Designing a nanobody against a Pseudomonas DUF1652 protein

The binder covers a surface of the Pseudomonas DUF1652 domain-containing protein where a strand runs beside helices, and hydrophobic side chains lie among charged ones. All structures here are computed, and whether a mutation helps or hurts binding is a prediction that no measurement has confirmed.

Target sequence: MFLSALELRNIIENRFLPKRCECTLSPDLLMTIKVYADDQTDRLDLHVTGIDASALNGCREINELIDGLRDRQHPEVISPRRAIRAL

Starting nanobody: QVQLQESGGGLVMTGGSLRLSCAVSGRTSDVGRYAWFRQAPGKEREFVSGMLFYSTKTYSADSVKDRFTISRDKTKNTVYLQMNSLKPEDTAVYYCAASSSLTLRLIKEEKAYDYWGQGTQVTVSS

This is the structural model for those sequences.
Amino acid sequence: MFLSALELRNIIENRFLPKRCECTLSPDLLMTIKVYADDQTDRLDLHVTGIDASALNGCREINELIDGLRDRQHPEVISPRRAIRAL
Amino acid sequence: QVQLQESGGGLVMTGGSLRLSCAVSGRTSDVGRYAWFRQAPGKEREFVSGMLFYSTKTYSADSVKDRFTISRDKTKNTVYLQMNSLKPEDTAVYYCAASSSLTLRLIKEEKAYDYWGQGTQVTVSS
Repeated sequence: MFLSALELRNIIENRFLPKRCECTLSPDLLMTIKVYADDQTDRLDLHVTGIDASALNGCREINELIDGLRDRQHPEVISPRRAIRAL
Repeated sequence: QVQLQESGGGLVMTGGSLRLSCAVSGRTSDVGRYAWFRQAPGKEREFVSGMLFYSTKTYSADSVKDRFTISRDKTKNTVYLQMNSLKPEDTAVYYCAASSSLTLRLIKEEKAYDYWGQGTQVTVSS
């Protein structure tokens, strides 16, 4: 699937809603993705650079990228699923 | 930590085919890219083929471009190297490598890879 830089950035940014996401693309097709912790600070939950946008040739590749980036964000941030039993 | 373990090496005749496997275990969500390298006797280790975790697009050395194909099975956490039309000059120890980097730059450089397998011998005889 061929997408313009604007279309690609919009798709990726929308996948992180409700978190604010800034996706930028350099002239040599290297992409940076920033996902912010909240609307009131510039603290980042995710900051990835050097993504090869030329390899994002379709919906499958975009989905794989997004899924992998989400896996890098810690899935159990608040507490462990298995609480340690008091002994 | 990420562990890599190669298998599938062996002796094969010129013109034959062989498929190498690289089992990826540990914190596999940390891997951004995979590569195969090889080292022939008396030579430095050289890049063979590589890929990014999110794409089927591949990057190969010119000497193997139309003969070797890197691929990945996400469900099995396994990286493959399909080697076709093998030649005696393909004789080498083949290494699986991985890095957390998502960048295309330096994908061919061995210094850019943090995790390495122990290697598997491929011998091509005439």

Numbering is sequential along each chain, without an antibody scheme. Each design modifies the best design so far, initially the starting nanobody, and is compared with it.

We begin with T56G in CDR2, where the threonine only grazes target R60 and E61. Predicted affinity falls sharply, and the mutation is dropped. The model cannot place this binder reliably. So light a contact explains little, but glycine may make the loop too flexible.

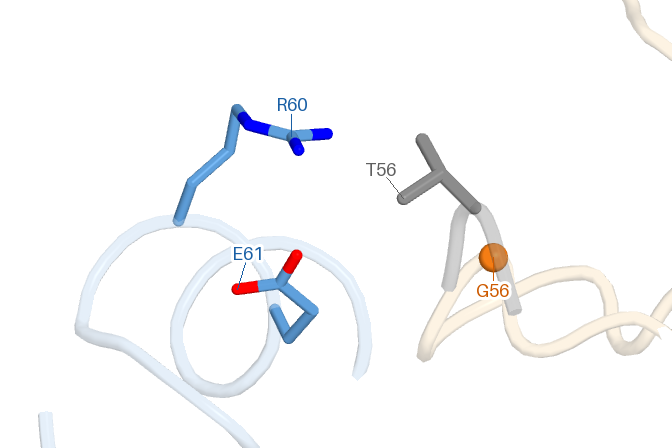
T56G laid onto the earlier pose near target R60 and E61, with the old side chain gray, the new one orange and target residues blue. These views use one predicted model apiece and draw its polar contacts as dashes; the text counts only contacts that most of the models share.

S29I/Y54M changes two loops. S29 in CDR1 brushes target D71 and R72, while Y54 in CDR2 rests against target I51, L56, E64 and L65 and hydrogen-bonds to the backbone of D52. The pair is predicted to be strongly deleterious and is discarded. No dependable pose emerges. Losing the ring is a plausible cause, though the mutations cannot be separated here.

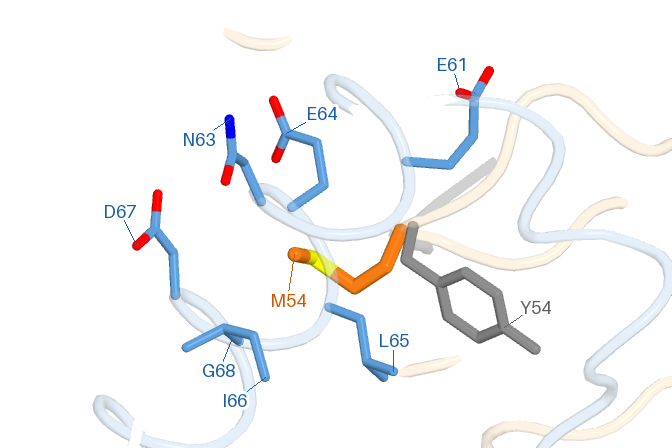
Y54M laid onto the earlier pose near target E61, E64 and L65.

In D30E/S55A, the CDR1 aspartate has a backbone hydrogen bond with target R72, and the CDR2 serine touches target A55 and bonds to its backbone. This design is predicted to bind better and becomes the best design so far. E30 keeps the R72 bond. The new alanine barely reaches the target, and binder K57 stops packing on target A55, but binder T56 gains a hydrogen bond to target E61. The loop may sit more favorably, though neither mutation can yet take credit.

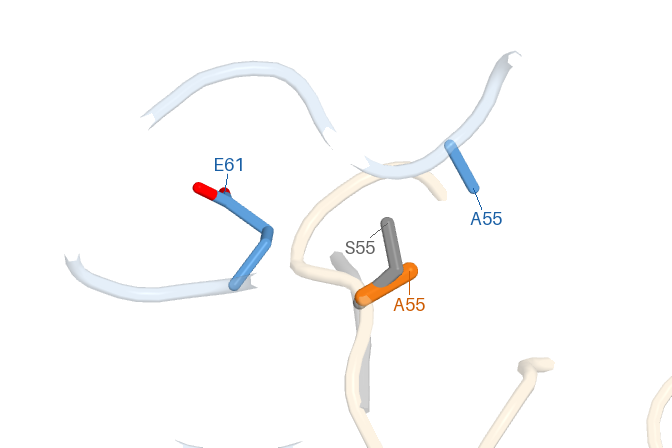
S55A beside target A55 and E61.

Y54F removes the hydroxyl from the ring lying against target I51, A55, L56, E64 and L65. Predicted affinity rises, and the mutation is kept. The packing survives, while the ring's hydrogen bond to target D52 and the E30 bond to target R72 disappear. Binder T103 and the backbone of L104 now bond to D52. Phenylalanine probably suits this largely hydrophobic site and leaves D52 to CDR3.

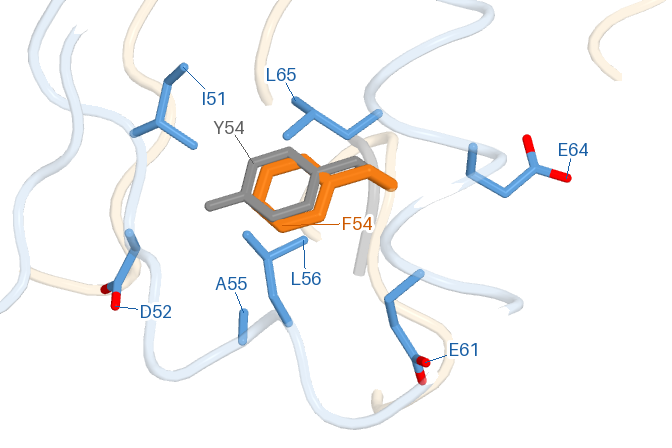
Y54F among target I51, D52, A55, L56, E64 and L65.

Next door, F53S replaces a ring that lies on target L65 and G68. By the model, the variant is much less likely to bind, so F53 stays. Serine makes no lasting contact, and the T103 and L104 bonds to target D52 vanish, although binder S100 gains a backbone bond to target R72. Glycine leaves a helix surface exposed, and covering it probably takes a broad side chain.

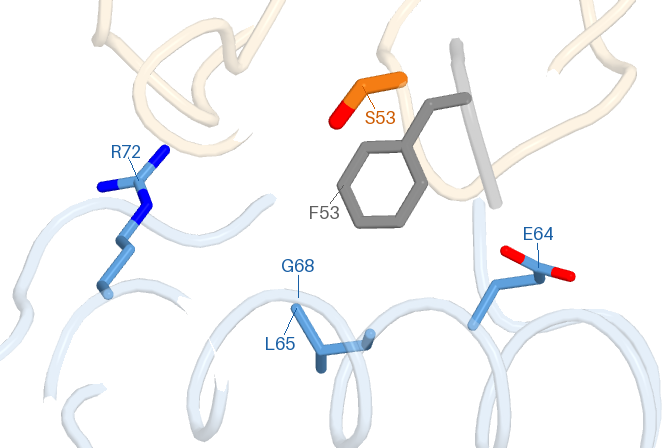
F53S near target L65 and G68.

F54W enlarges the ring that contacts target I51, A55, L56, E64 and L65. It is predicted to diminish binding greatly and is set aside. Tryptophan reaches all of these but A55, and binder T103 loses its bond to target D52. The double ring may be too bulky to fit without disturbing CDR3.

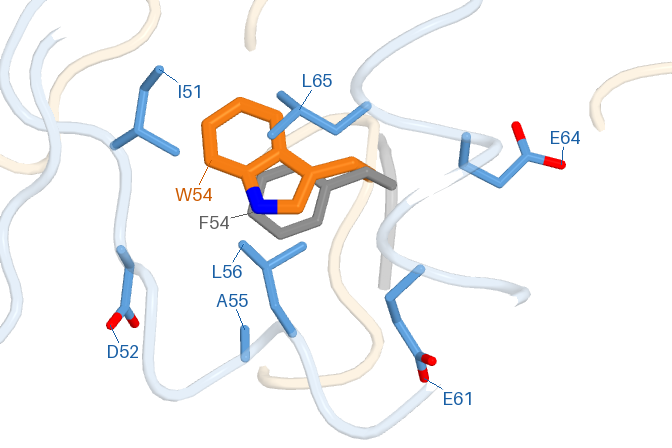
F54W among target I51, D52, A55, L56, E64 and L65.

L104Y alters a CDR3 residue whose backbone bonds to target D52. The mutation is predicted to be beneficial and joins the best design so far. Tyrosine keeps that bond and adds packing on target A55. Binder E30 regains its bond to target R72, while F54 loses contact with target I51. A flat ring likely covers the small alanine better than leucine does.

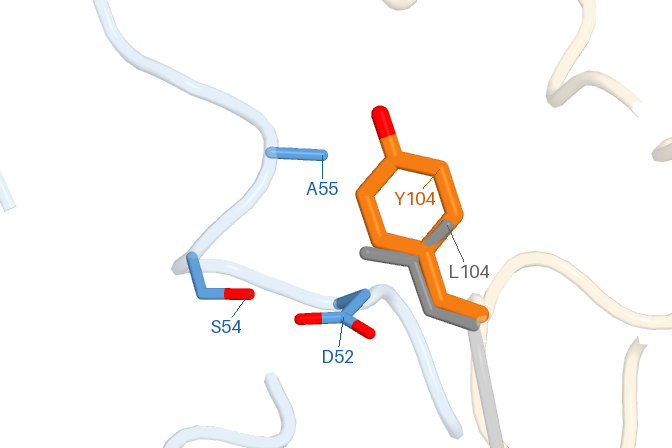
L104Y beside target D52, S54 and A55.

Y104W swaps that tyrosine, with its D52 bond and A55 packing, for a larger aromatic. Predicted affinity falls, and tyrosine is retained. The backbone bond persists, but the packing on target A55 is gone, even as binder T56 settles against target R60 and E61. Ring shape seems to matter more than sheer area.

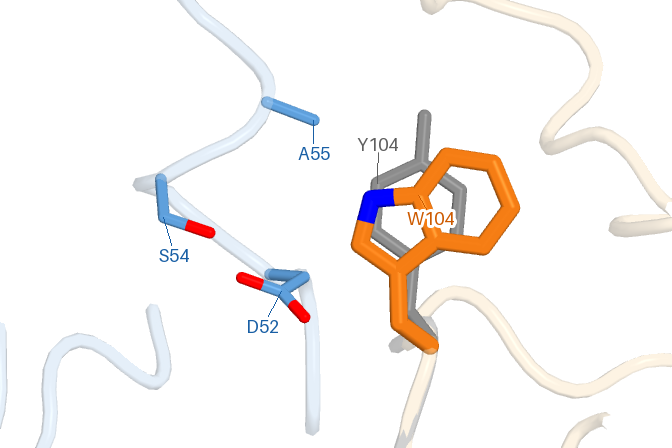
Y104W beside target D52, S54 and A55.

T103N changes a CDR3 threonine that both touches and hydrogen-bonds to target D52. This design is predicted to bind worse and is not kept. Asparagine lies on target G50 instead. Binder L102 loses its backbone pairing with target D52, and S29 and T56 lose bonds to target R72 and E61. New contacts, including a salt bridge from binder K57 to target D52, apparently fail to compensate.

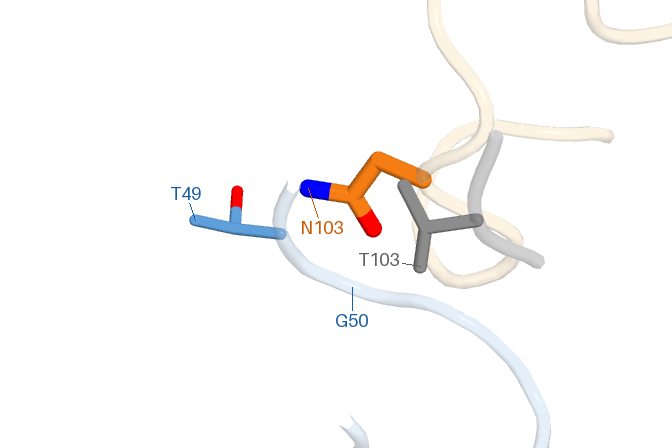
T103N near target T49 and G50, with the old binder laid onto the new pose.

F54M puts a flexible chain in place of the ring on target A55, L56, E64 and L65. The mutation is predicted to be highly deleterious, so phenylalanine remains. As with S29I/Y54M, no trustworthy pose is found. Hydrophobicity alone seems insufficient at this site, which probably needs a rigid, flat group.

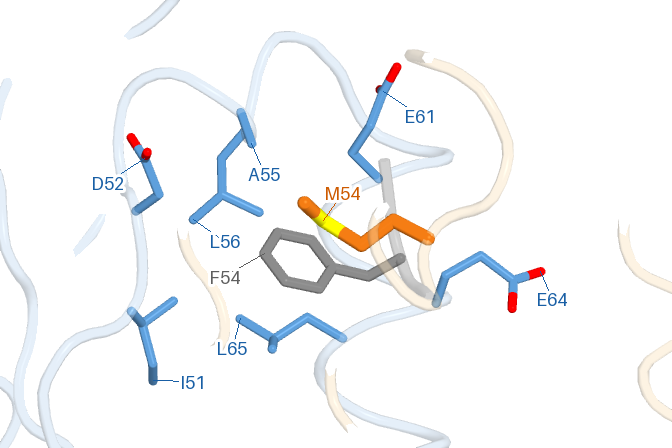
F54M laid onto the earlier pose among target A55, L56, E64 and L65.

E30D restores the starting residue at a position bonded through its backbone to target R72. The change is predicted to be neutral, and E30 stays. Aspartate makes the same bond, as expected when the side chain is not involved. This suggests that S55A supplied the earlier gain, although the background has since changed.

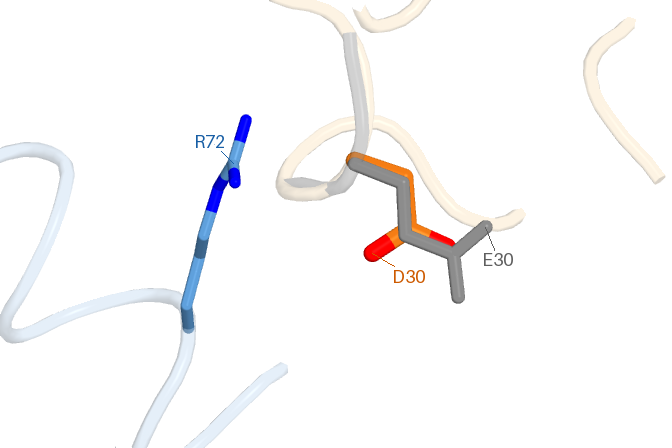
E30D beside target R72.

S100W places a large ring in CDR3, where serine just skims target R72. Predicted affinity is essentially unchanged, and the mutation is not adopted. Tryptophan finds no consistent partner on the target, so its bulk probably lies outside the interface.

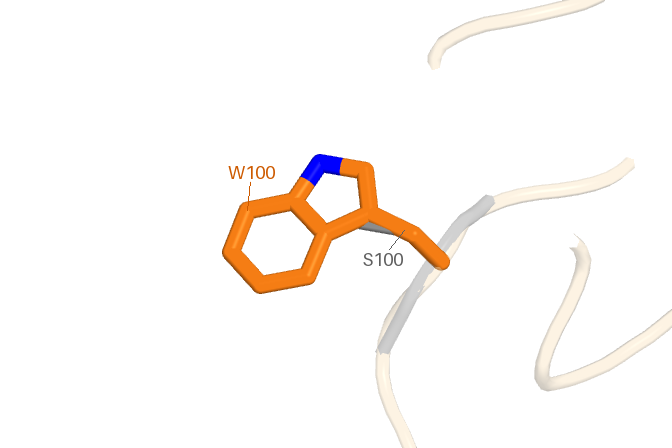
S100W with the old binder laid onto the new pose and no target residue close enough to draw.

G32D adds an acid in CDR1, at a glycine that also skims target R72. The variant is predicted to bind far worse and is abandoned. Despite the nearby positive charge, the model finds no convincing pose. The loop may need glycine's small size or backbone freedom.

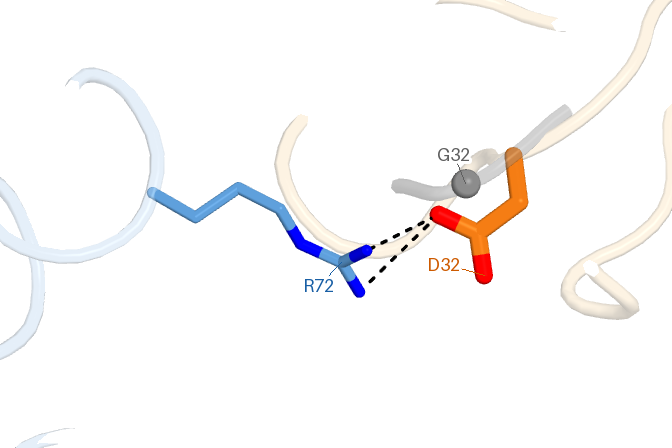
G32D near target R72.

T103D returns to the threonine that packs against and bonds to target D52. Predicted binding holds about level, and T103 is kept. The pose shifts, with aspartate on target G50 and binder K57 forming a salt bridge to target D52, while S29 and T56 lose their bonds. These changes resemble those of T103N, and the contacts do not explain the different outcomes.

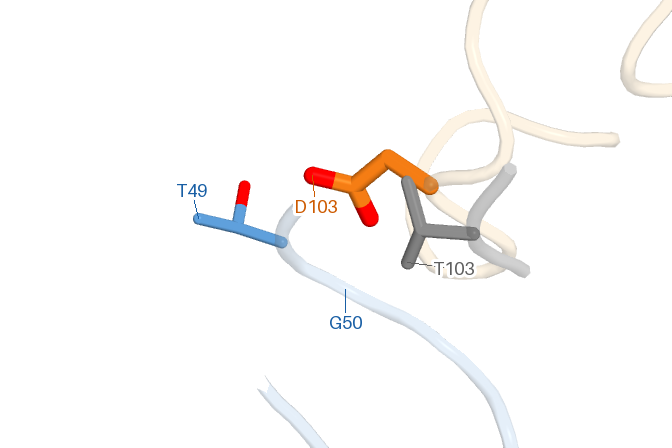
T103D near target T49 and G50, with the old binder laid onto the new pose.

F54R/A55Y replaces both the ring on target A55, L56, E64 and L65 and the binder alanine that grazes target A55 and E61. Predicted affinity drops steeply, and neither mutation is kept. The pose becomes uncertain. Arginine may bring charge into a hydrophobic site, tyrosine may crowd the helix, or both.

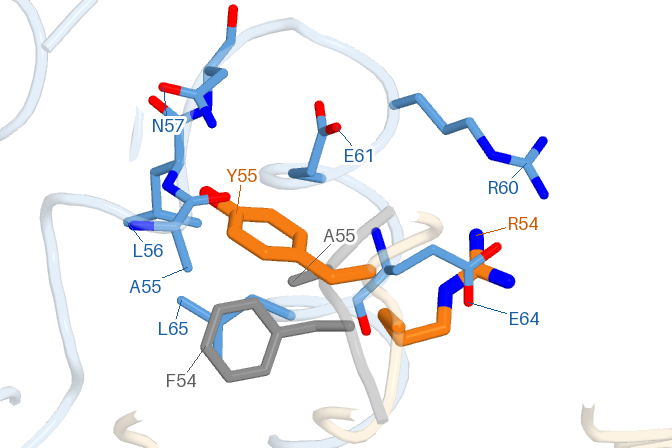
F54R/A55Y laid onto the earlier pose near target A55, L56, E61, E64 and L65.

F53Y adds a hydroxyl to the ring covering target L65 and G68. The model predicts a neutral effect, so F53 remains. Tyrosine preserves the packing and adds a hydrogen bond to the backbone of target L65. That bond may merely repay the cost of stripping water from the hydroxyl.

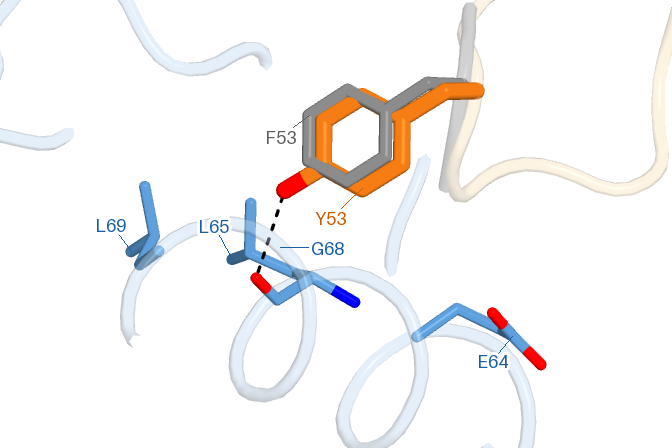
F53Y beside target L65 and G68.

Y104D exchanges the tyrosine that bonds to target D52 and covers target A55 for an acid. It is predicted to diminish binding severely and is rejected. No reliable pose remains. Aspartate removes the nonpolar surface and probably repels target D52.

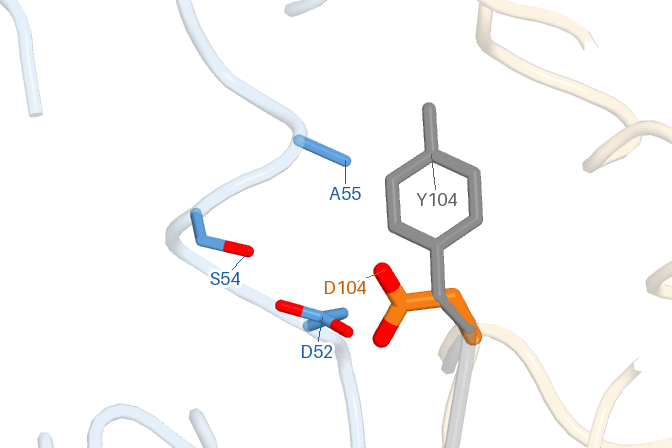
Y104D laid onto the earlier pose near target D52, S54 and A55.

The best design overall carries D30E/Y54F/S55A/L104Y. It is predicted to bind far better than the starting nanobody, and its interface is modelled with confidence.

Final sequence: QVQLQESGGGLVMTGGSLRLSCAVSGRTSEVGRYAWFRQAPGKEREFVSGMLFFATKTYSADSVKDRFTISRDKTKNTVYLQMNSLKPEDTAVYYCAASSSLTYRLIKEEKAYDYWGQGTQVTVSS

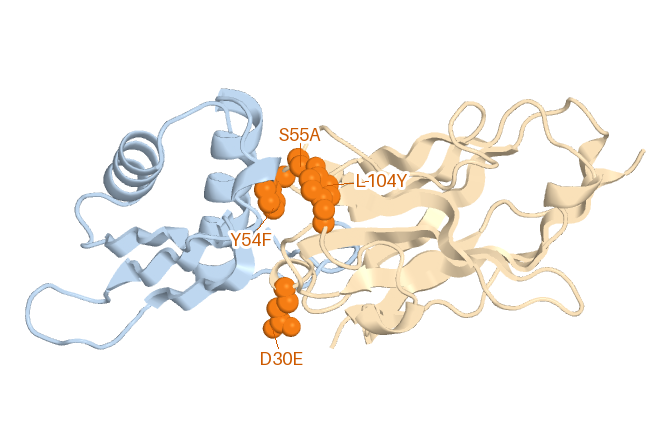
The final complex, with the target pale blue, the binder pale orange and side chains that differ from the start as orange spheres.

The predictions favor two aromatic anchors in CDR2: phenylalanine or tyrosine at binder position 53, over target L65 and G68, and phenylalanine at 54, against target A55, L56, E64 and L65. In CDR3, they favor L102, T103 and Y104 hydrogen-bonding to target D52, with the tyrosine ring on target A55, although aspartate is tolerated at 103. Around this core, the backbones of binder S29 and E30 bond to target R72, T56 bonds to target E61, and K74 and R105 form salt bridges with target E64 and D28.

The model also favors keeping glycine at binder position 32, threonine at 56 and probably alanine at 55, while the substitutions tried at 30 and 100 matter little. It argues against serine at 53, methionine or tryptophan at 54, asparagine at 103, and tryptophan or especially aspartate at 104. Well-fitted single rings appear to suit this surface better than added bulk.